The target was a putative GNAT family acetyltransferase from Longispora, and the sequence used may represent a single domain of it.

Target sequence: MIIRRATMADTAHLRALRIEALADAPLAFATKLDEALSRPNETWVEATARGAAGVEQVQFVAEVDGRIVGSSIGLARDDHTYVIGVYIQPAHRGRGLLGGIIGALAHWSVACGRPELRLDVTSAAAQRAYQKMGFVETGRGPGFTPLSTWSKVFMALPLPCAAVADGPGGHAR

Its site was largely helical, running from R15 to S38, with R39, P40, P146 and L147 contributed by loops. It mixed nonpolar residues such as I19, L27, L33 and L37 with the acidic E20, D24 and D34. The binder was a 77-residue, three-helix minibinder.

Starting design: MSEKEFEKRAKEIVKQMKLALKALLNGDNKAFEKYKKEYIKLLLKFVAEASFEQLQKLAKMQRKEVANFNSKNGLLK

Predicted complex (target, then binder):
């Protein structure tokens, strides 16, 4: 398995993965999905370019047998990297791929001078996974829709963190 | 794809979406996962073969059905 930065060649795969992620989320199911389906192809190309450039944002992918099975995006902020779009295909979960992606984001964040990762979670399972990586809860907010969890958990990971910063490229453990 | 093929496939995609939403509302997690899996399979194949215009048409169909579902079940005002 490989954790690597997205490249322009990944555009079609990342589009498909994003559409899958939205369809897999029970309460984003048709609301955000219709926006993604309506996006012009040029918008997907531009989003991939931003993630590949690694300046204002970065995108890392998990690749198994030449196929992209997971991804996340780090957004540059003044004093932290804001982590969004975390998705691992269900069949590939529990194999250290999430830890690999977070490690790559942490390494990028430190290299860019940002001493913290921040993210939001809306499930207890995700919260527990991030807690095991050293993330701590920093607050709570409202959910997205009446069918979603009413609370969102804000979490942060101070950097550098030995538990996730496991060398160049953030190889999954 | 042809307009006839579009109509057939879009109808089936929306059918699976509606079945998944009903199962979710009823707390039937097994049925929800089954219908969601079929929906995702059909959707991704459709996305790979559809024109941009056809994707926009499907997006509008899905938005309308979600709005109808939420209205019928008192979920959005």
């Amino acid at each position: 398995m490989i954790i690597r930065r997205a490249t322009m060649a990944d555009t079609a795969h990342l589009r498909a993965l994003r559409i899958e992620a939205l369809a897999d989320a029970p309460l984003a199911f048709a609301t955000k999905l219709d926006e993604a389906l309506s996006r012009p192809n040029e918008t997907w190309v531009e989003a991939t370019a931003r993630g590949a450039a690694g300046v204002e944002q970065v995108q890392f992918v998990a690749e198994v047998d030449g196929r992209i099975v997971g991804s996340s995006i780090g957004l540059a902020r003044d004093d932290h990297t804001y982590v969004i779009g975390v998705y691992i295909q269900p069949a590939h979960r529990g194999r250290g791929l999430l830890g690999g992606i977070i490690g790559a984001l942490a390494h990028w964040s430190v290299a860019c001078g940002r001493p913290e990762l921040r993210l939001d979670v809306t499930s207890a399972a995700a919260q527990r996974a991030y807690q095991k990586m050293g993330f701590v809860e920093t607050g709570r907010g409202p959910g997205f829709t009446p069918l979603s969890t009413w609370s969102k958990v804000f979490m942060a990971l101070p950097l550098p963190c030995a538990a996730v910063a496991d060398g160049p490229g953030g190889h999954a453990r | 794809m042809s307009e006839k093929e579009f109509e057939k496939r879009a109808k089936e995609i929306v059918k699976q979406m509606k079945l998944a939403l009903k199962a979710l509302l009823n707390g039937d997690n097994k049925a929800f996962e089954k219908y969601k899996k079929e929906y995702i399979k059909l959707l991704l194949k459709f996305v790979a073969e559809a024109s941009f215009e056809q994707l926009q048409k499907l997006a509008k169909m899905q938005r309308k059905e979600v709005a109808n579902f939420n209205s019928k079940n008192g979920l959005l005002k």

All structures and effects described here came from computation, not from experiment. Mutated positions always belong to the binder, and the residues they touched belong to the target.

## Candidate 1: positions 25 and 41

The mutations were L to F at position 25, in helix 1, and K to R at position 41, in helix 2. Neither original residue consistently touched the target. With this pair, predicted binding held steady, and the starting design remained the running best. F25 only grazed target L147 and R41 found no lasting partner, so both probably lay too far out to matter much.

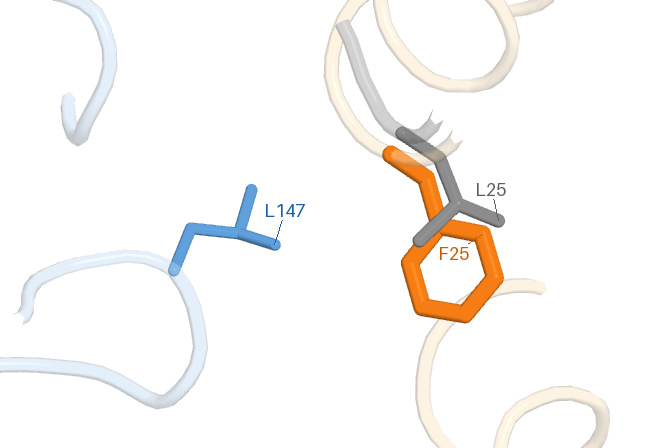
L to F at position 25 near target L147, with the old side chain gray, the new one orange and the target blue. These views use one predicted model apiece and draw its polar contacts as dashes; only those that persist from model to model count as bonds in the text.

## Candidate 2: positions 39 and 40

Helix 2 received Y to W at position 39 and I to T at position 40. Y39 had rested against target A23, F29 and L33, and I40 against A23 and D24. Under these mutations, the modelled interface became much weaker, and they were dropped. The binder could not be placed reliably, leaving no new contacts to read. Tryptophan may have been too bulky, or the smaller, polar threonine may have covered A23 poorly.

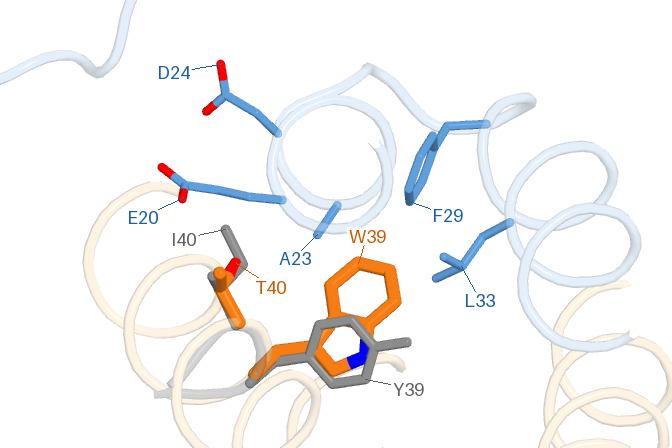
Y to W at position 39 and I to T at position 40, with target E20, A23, D24, F29 and L33.

## Candidate 3: positions 59 and 75

This candidate combined A to M at position 59, in helix 3, with L to W at position 75, in the terminal loop. A59 had lain against target D34 and L37, and L75 against L147. Our calculations indicated that the pair strongly disfavored complex formation, so neither was kept. No dependable complex emerged. Both side chains grew, and where even alanine reached the target, methionine plausibly lacked room.

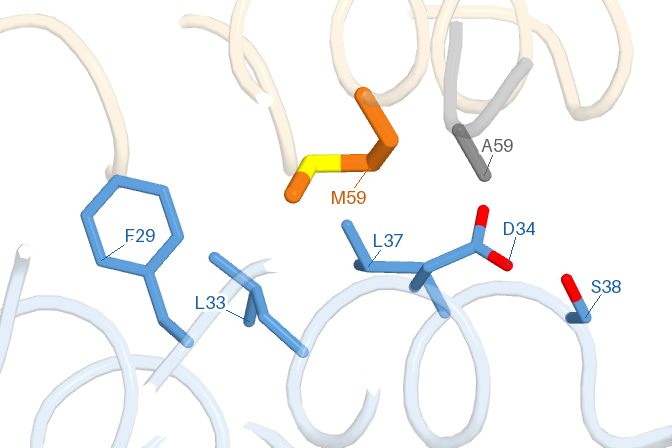
A to M at position 59, with target F29, L33, D34, L37 and S38.

## Candidate 4: positions 20 and 47

Next came A to L at position 20, in helix 1, and V to I at position 47, in helix 2. A20 had brushed target F29, while V47 sat against I19. Checked in silico, this looked like a major downgrade and was set aside. The binder's position became uncertain. Both mutations added nonpolar bulk, so crowding was possible, though the contacts could not show where.

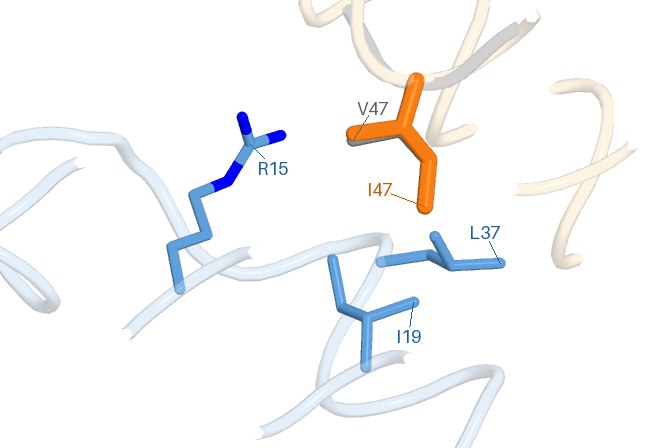
V to I at position 47, overlaid on the earlier design's pose, with target R15, I19 and L37.

## Candidate 5: positions 55 and 66

Helix 3 took L to F at position 55 and V to I at position 66. L55 had lightly touched target R15 and L37, and V66 had met A30. On this prediction, the mutations would make binding far weaker, and the running best stood. No trustworthy arrangement was found. A rigid ring or an extra carbon may have held the helix off the target.

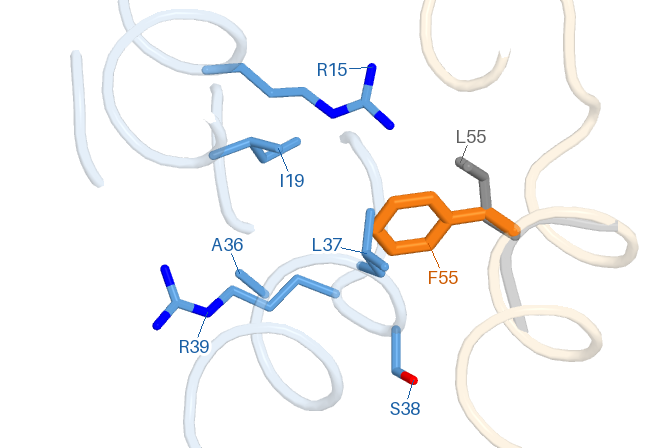
L to F at position 55, overlaid on the earlier design's pose, with target R15, I19, L37 and nearby residues.

## Candidate 6: positions 39 and 44

Y to W at position 39 was paired with L to A at position 44. The tyrosine had contacted target A23, F29 and L33, and the leucine I19 and E20. As modelled, this variant may well bind much less tightly than the running best, and it was discarded. Its binding mode was unresolved. Alanine would probably leave I19 less covered, but the tryptophan was an equally plausible cause.

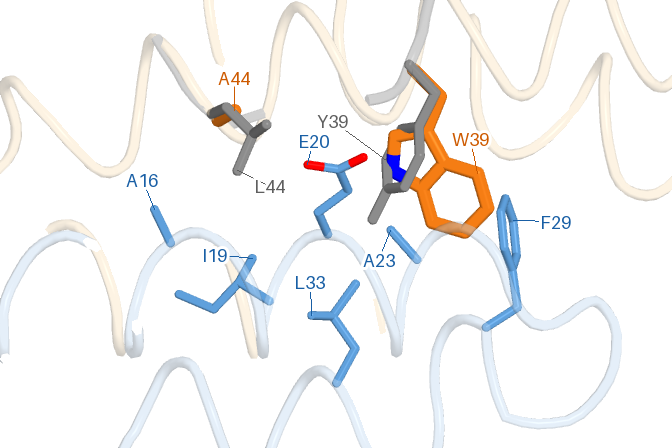
Y to W at position 39 and L to A at position 44, overlaid on the earlier design's pose, with target I19, E20, A23, F29 and L33.

## Candidate 7: positions 39 and 43

Here Y to W at position 39 accompanied L to V at position 43. One helical turn from Y39 and its contacts, L43 had reached target I19, L33 and L37. With these mutations, predicted binding weakened sharply, and they were not retained. Again the binder had no reliable placement. Valine is shorter and less suited to helices than leucine. Still, W39 was common to three large losses, making it a suspect, though it was never tested alone.

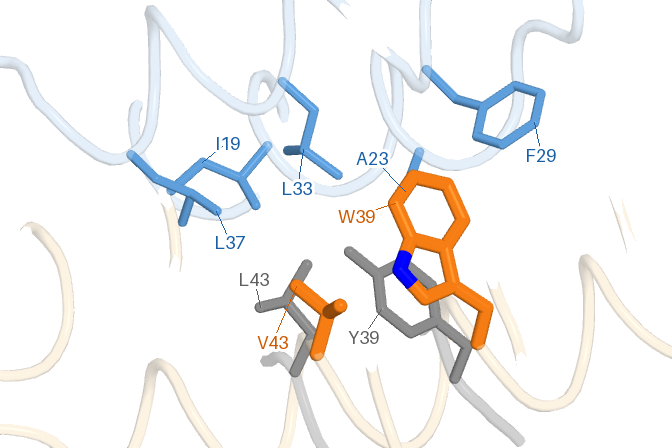
Y to W at position 39 and L to V at position 43, with target I19, A23, F29, L33 and L37.

## Candidate 8: positions 55 and 59

The mutations were L to M at position 55 and A to R at position 59. L55 had skimmed target R15 and L37, and A59 had sat against D34 and L37. Under this pair, the computed interface became far weaker, leaving the running best unchanged. The model gave no credible complex. Arginine could in principle pair with D34, but the result echoed methionine at 59 and suggested too little space for a long side chain.

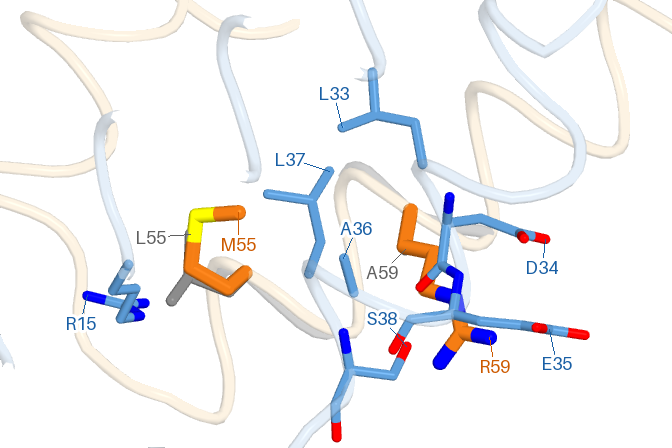
L to M at position 55 and A to R at position 59, overlaid on the earlier design's pose, with target R15, D34, L37 and nearby residues.

## Candidate 9: positions 44 and 52

This candidate carried L to R at position 44 and, in helix 3, F to W at position 52. L44 had covered target I19 and E20, and F52 had lain along S38, R39 and P40. Our calculations indicated that the combination heavily disfavored the complex, and it was dropped. No new contacts could be trusted. Like alanine, arginine may have replaced leucine poorly beside I19, despite the nearby acid E20. The larger ring at 52 could also have interfered.

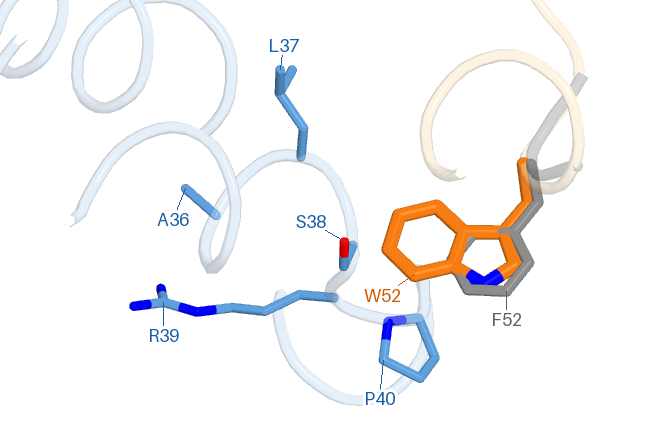
F to W at position 52, overlaid on the earlier design's pose, with target A36, L37, S38, R39 and P40.

## Candidate 10: positions 7 and 59

E to L at position 7, in helix 1, came with A to G at position 59. E7 had no regular target partner, whereas A59 bore against target D34 and L37. Checked in silico, this looked like a major upgrade, and it became the running best.

L7 likewise stayed off the interface, and G59 only brushed D34 and L37. Elsewhere, binder L21 gained contact with target P26 and L27, and binder L55 settled against target L37. Binder M17, L21 and Y39 all lost contact with target F29. Removing a methyl group may have let helix 3 sit closer, consistent with the losses when position 59 grew. Leucine also favors helices and might have steadied the fold, so neither mutation could take sole credit.

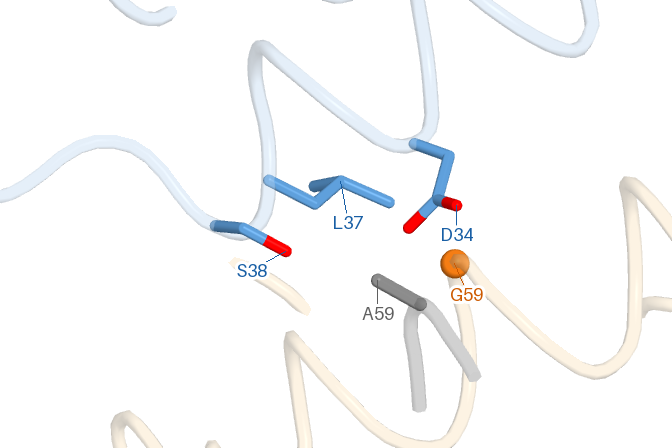
A to G at position 59, with target D34, L37 and S38.

## Candidate 11: positions 25 and 75

The new running best received L to M at position 25 and L to D at position 75. L25 had no persistent target contact, and L75 lightly touched target L147. On this prediction, binding would be much weaker, so both mutations were left behind. The binder's placement was unreliable. Because position 25 had tolerated phenylalanine, the likelier cause was aspartate, whose charge would suit the nonpolar P146 and L147 poorly.

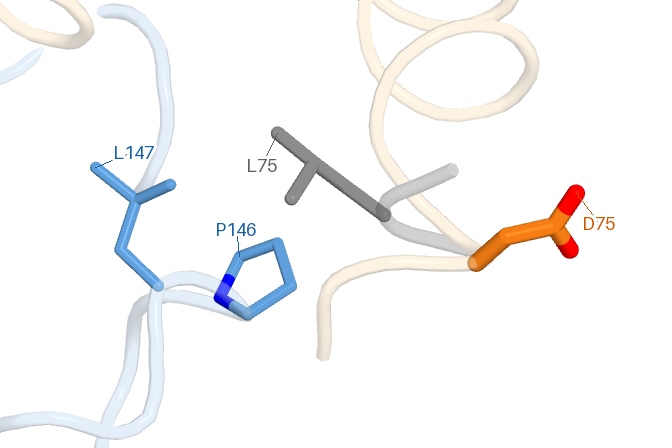
L to D at position 75, overlaid on the earlier design's pose, with target P146 and L147.

## Candidate 12: positions 21 and 36

The mutations were L to A at position 21 and, in helix 2, K to E at position 36. L21 had nestled against target P26 and L27. K36 had lain against target D24, forming a salt bridge and a hydrogen bond to its backbone. By calculation, this variant may well bind far less tightly than the running best, and it went no further. No convincing complex formed. Glutamate would be expected to repel D24, and alanine to give up nonpolar contact, so either could have sufficed.

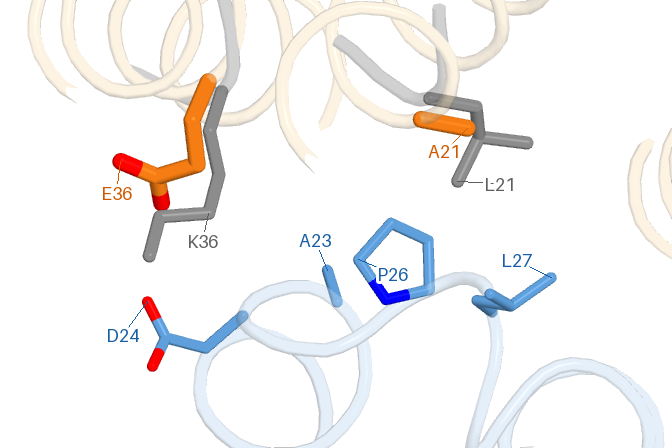
L to A at position 21 and K to E at position 36, overlaid on the earlier design's pose, with target A23, D24, P26 and L27.

## Candidate 13: positions 46 and 56

F to V at position 46, in helix 2, was combined with Q to K at position 56, in helix 3. F46 had not steadily touched the target, while Q56 leaned on target S38. With these mutations, predicted binding improved, and the candidate became the running best. V46 remained off the interface, K56 kept the S38 contact, and binder L76 newly met target P146. The contacts did not clearly explain the gain. Lysine may have suited the acidic neighborhood, or valine may have adjusted the binder's internal packing.

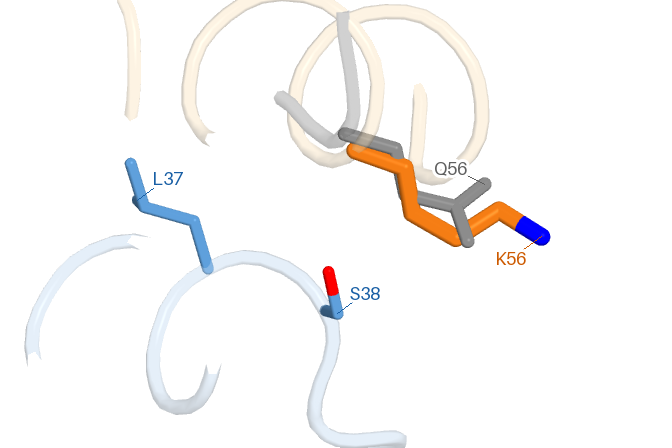
Q to K at position 56, with target L37 and S38.

## Candidate 14: positions 52 and 69

Helix 3 took F to W at position 52 and F to M at position 69. F52 had contacted target S38, R39 and P40, and F69 had rested on L27. Under this pair, the predicted interface became much weaker, and the running best was retained. The binder could not be positioned with confidence. W52 had now featured in two large losses, hinting at a poor fit, although losing the ring against L27 may also have hurt.

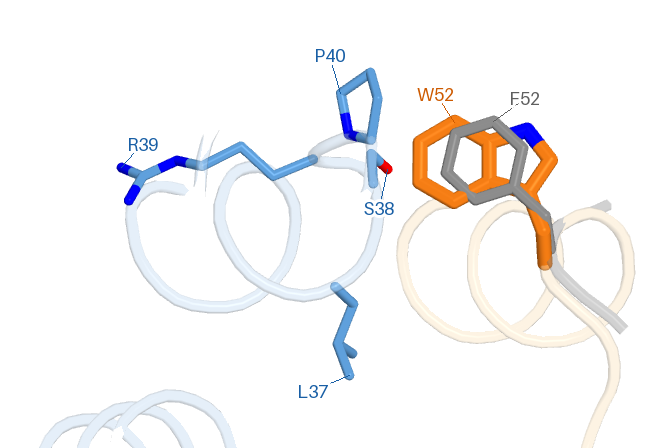
F to W at position 52, with target L37, S38, R39 and P40.

## Candidate 15: positions 55 and 63

The mutations, both in helix 3, were L to V at position 55 and R to K at position 63. L55 had grazed target R15 and L37. R63 had lain against T31 and D34, hydrogen bonding to the former and forming a salt bridge with the latter. Our calculations indicated that the pair was roughly neutral toward complex formation, so the running best stayed. V55 pressed against L37, K63 touched T31 and D34 without either polar bond, and binder V47 lost target I19. Either those bonds were dispensable or the closer L37 contact offset their loss.

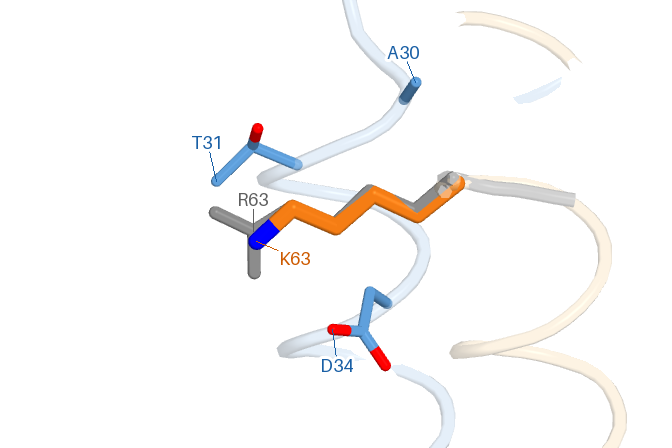
R to K at position 63, with target A30, T31 and D34.

## The best design

Candidate 13 was the best overall, with a confidently modelled interface and far better predicted binding than the start. It carried E to L at position 7, A to G at position 59, F to V at position 46 and Q to K at position 56.

Final sequence: MSEKEFLKRAKEIVKQMKLALKALLNGDNKAFEKYKKEYIKLLLKVVAEASFEQLKKLGKMQRKEVANFNSKNGLLK

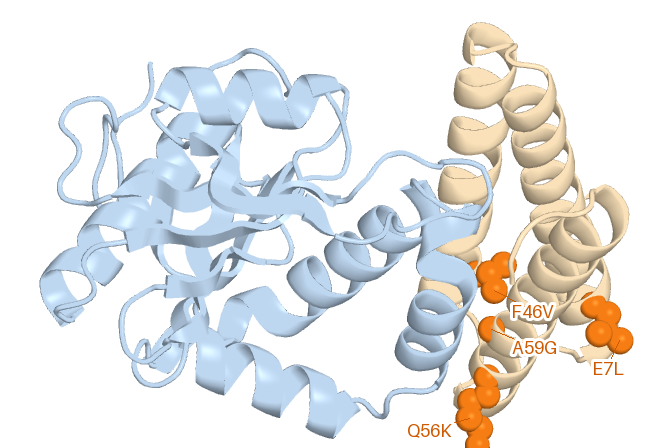
The final complex, with the target pale blue, the binder pale orange and side chains that differ from the start as orange spheres.

## What the target wanted

The predictions favored nonpolar side chains of the original sizes across most of the interface. Binder L43, L44 and V47 covered target I19, while Y39 and I40 covered A23. Binder L21, V66 and F69 surrounded target L27, F52 lay along target S38 to P40, and L24, L75 and L76 met the target's P146–L147 loop.

They also favored positive residues facing the target's acids: K36 at D24, and arginine or lysine at 63 beside D34. Binder K60 and Q62 added backbone-mediated hydrogen bonds with target D34 and A30. Opposite target D34 and L37, the preferred residue at position 59 was glycine.

The predictions argued against long side chains at 59, tryptophan at 39, 52 or 75, acids at 36 or 75, and shortening the leucines at 21, 43 or 44. Because every mutation came in a pair, each of these preferences remained an inference.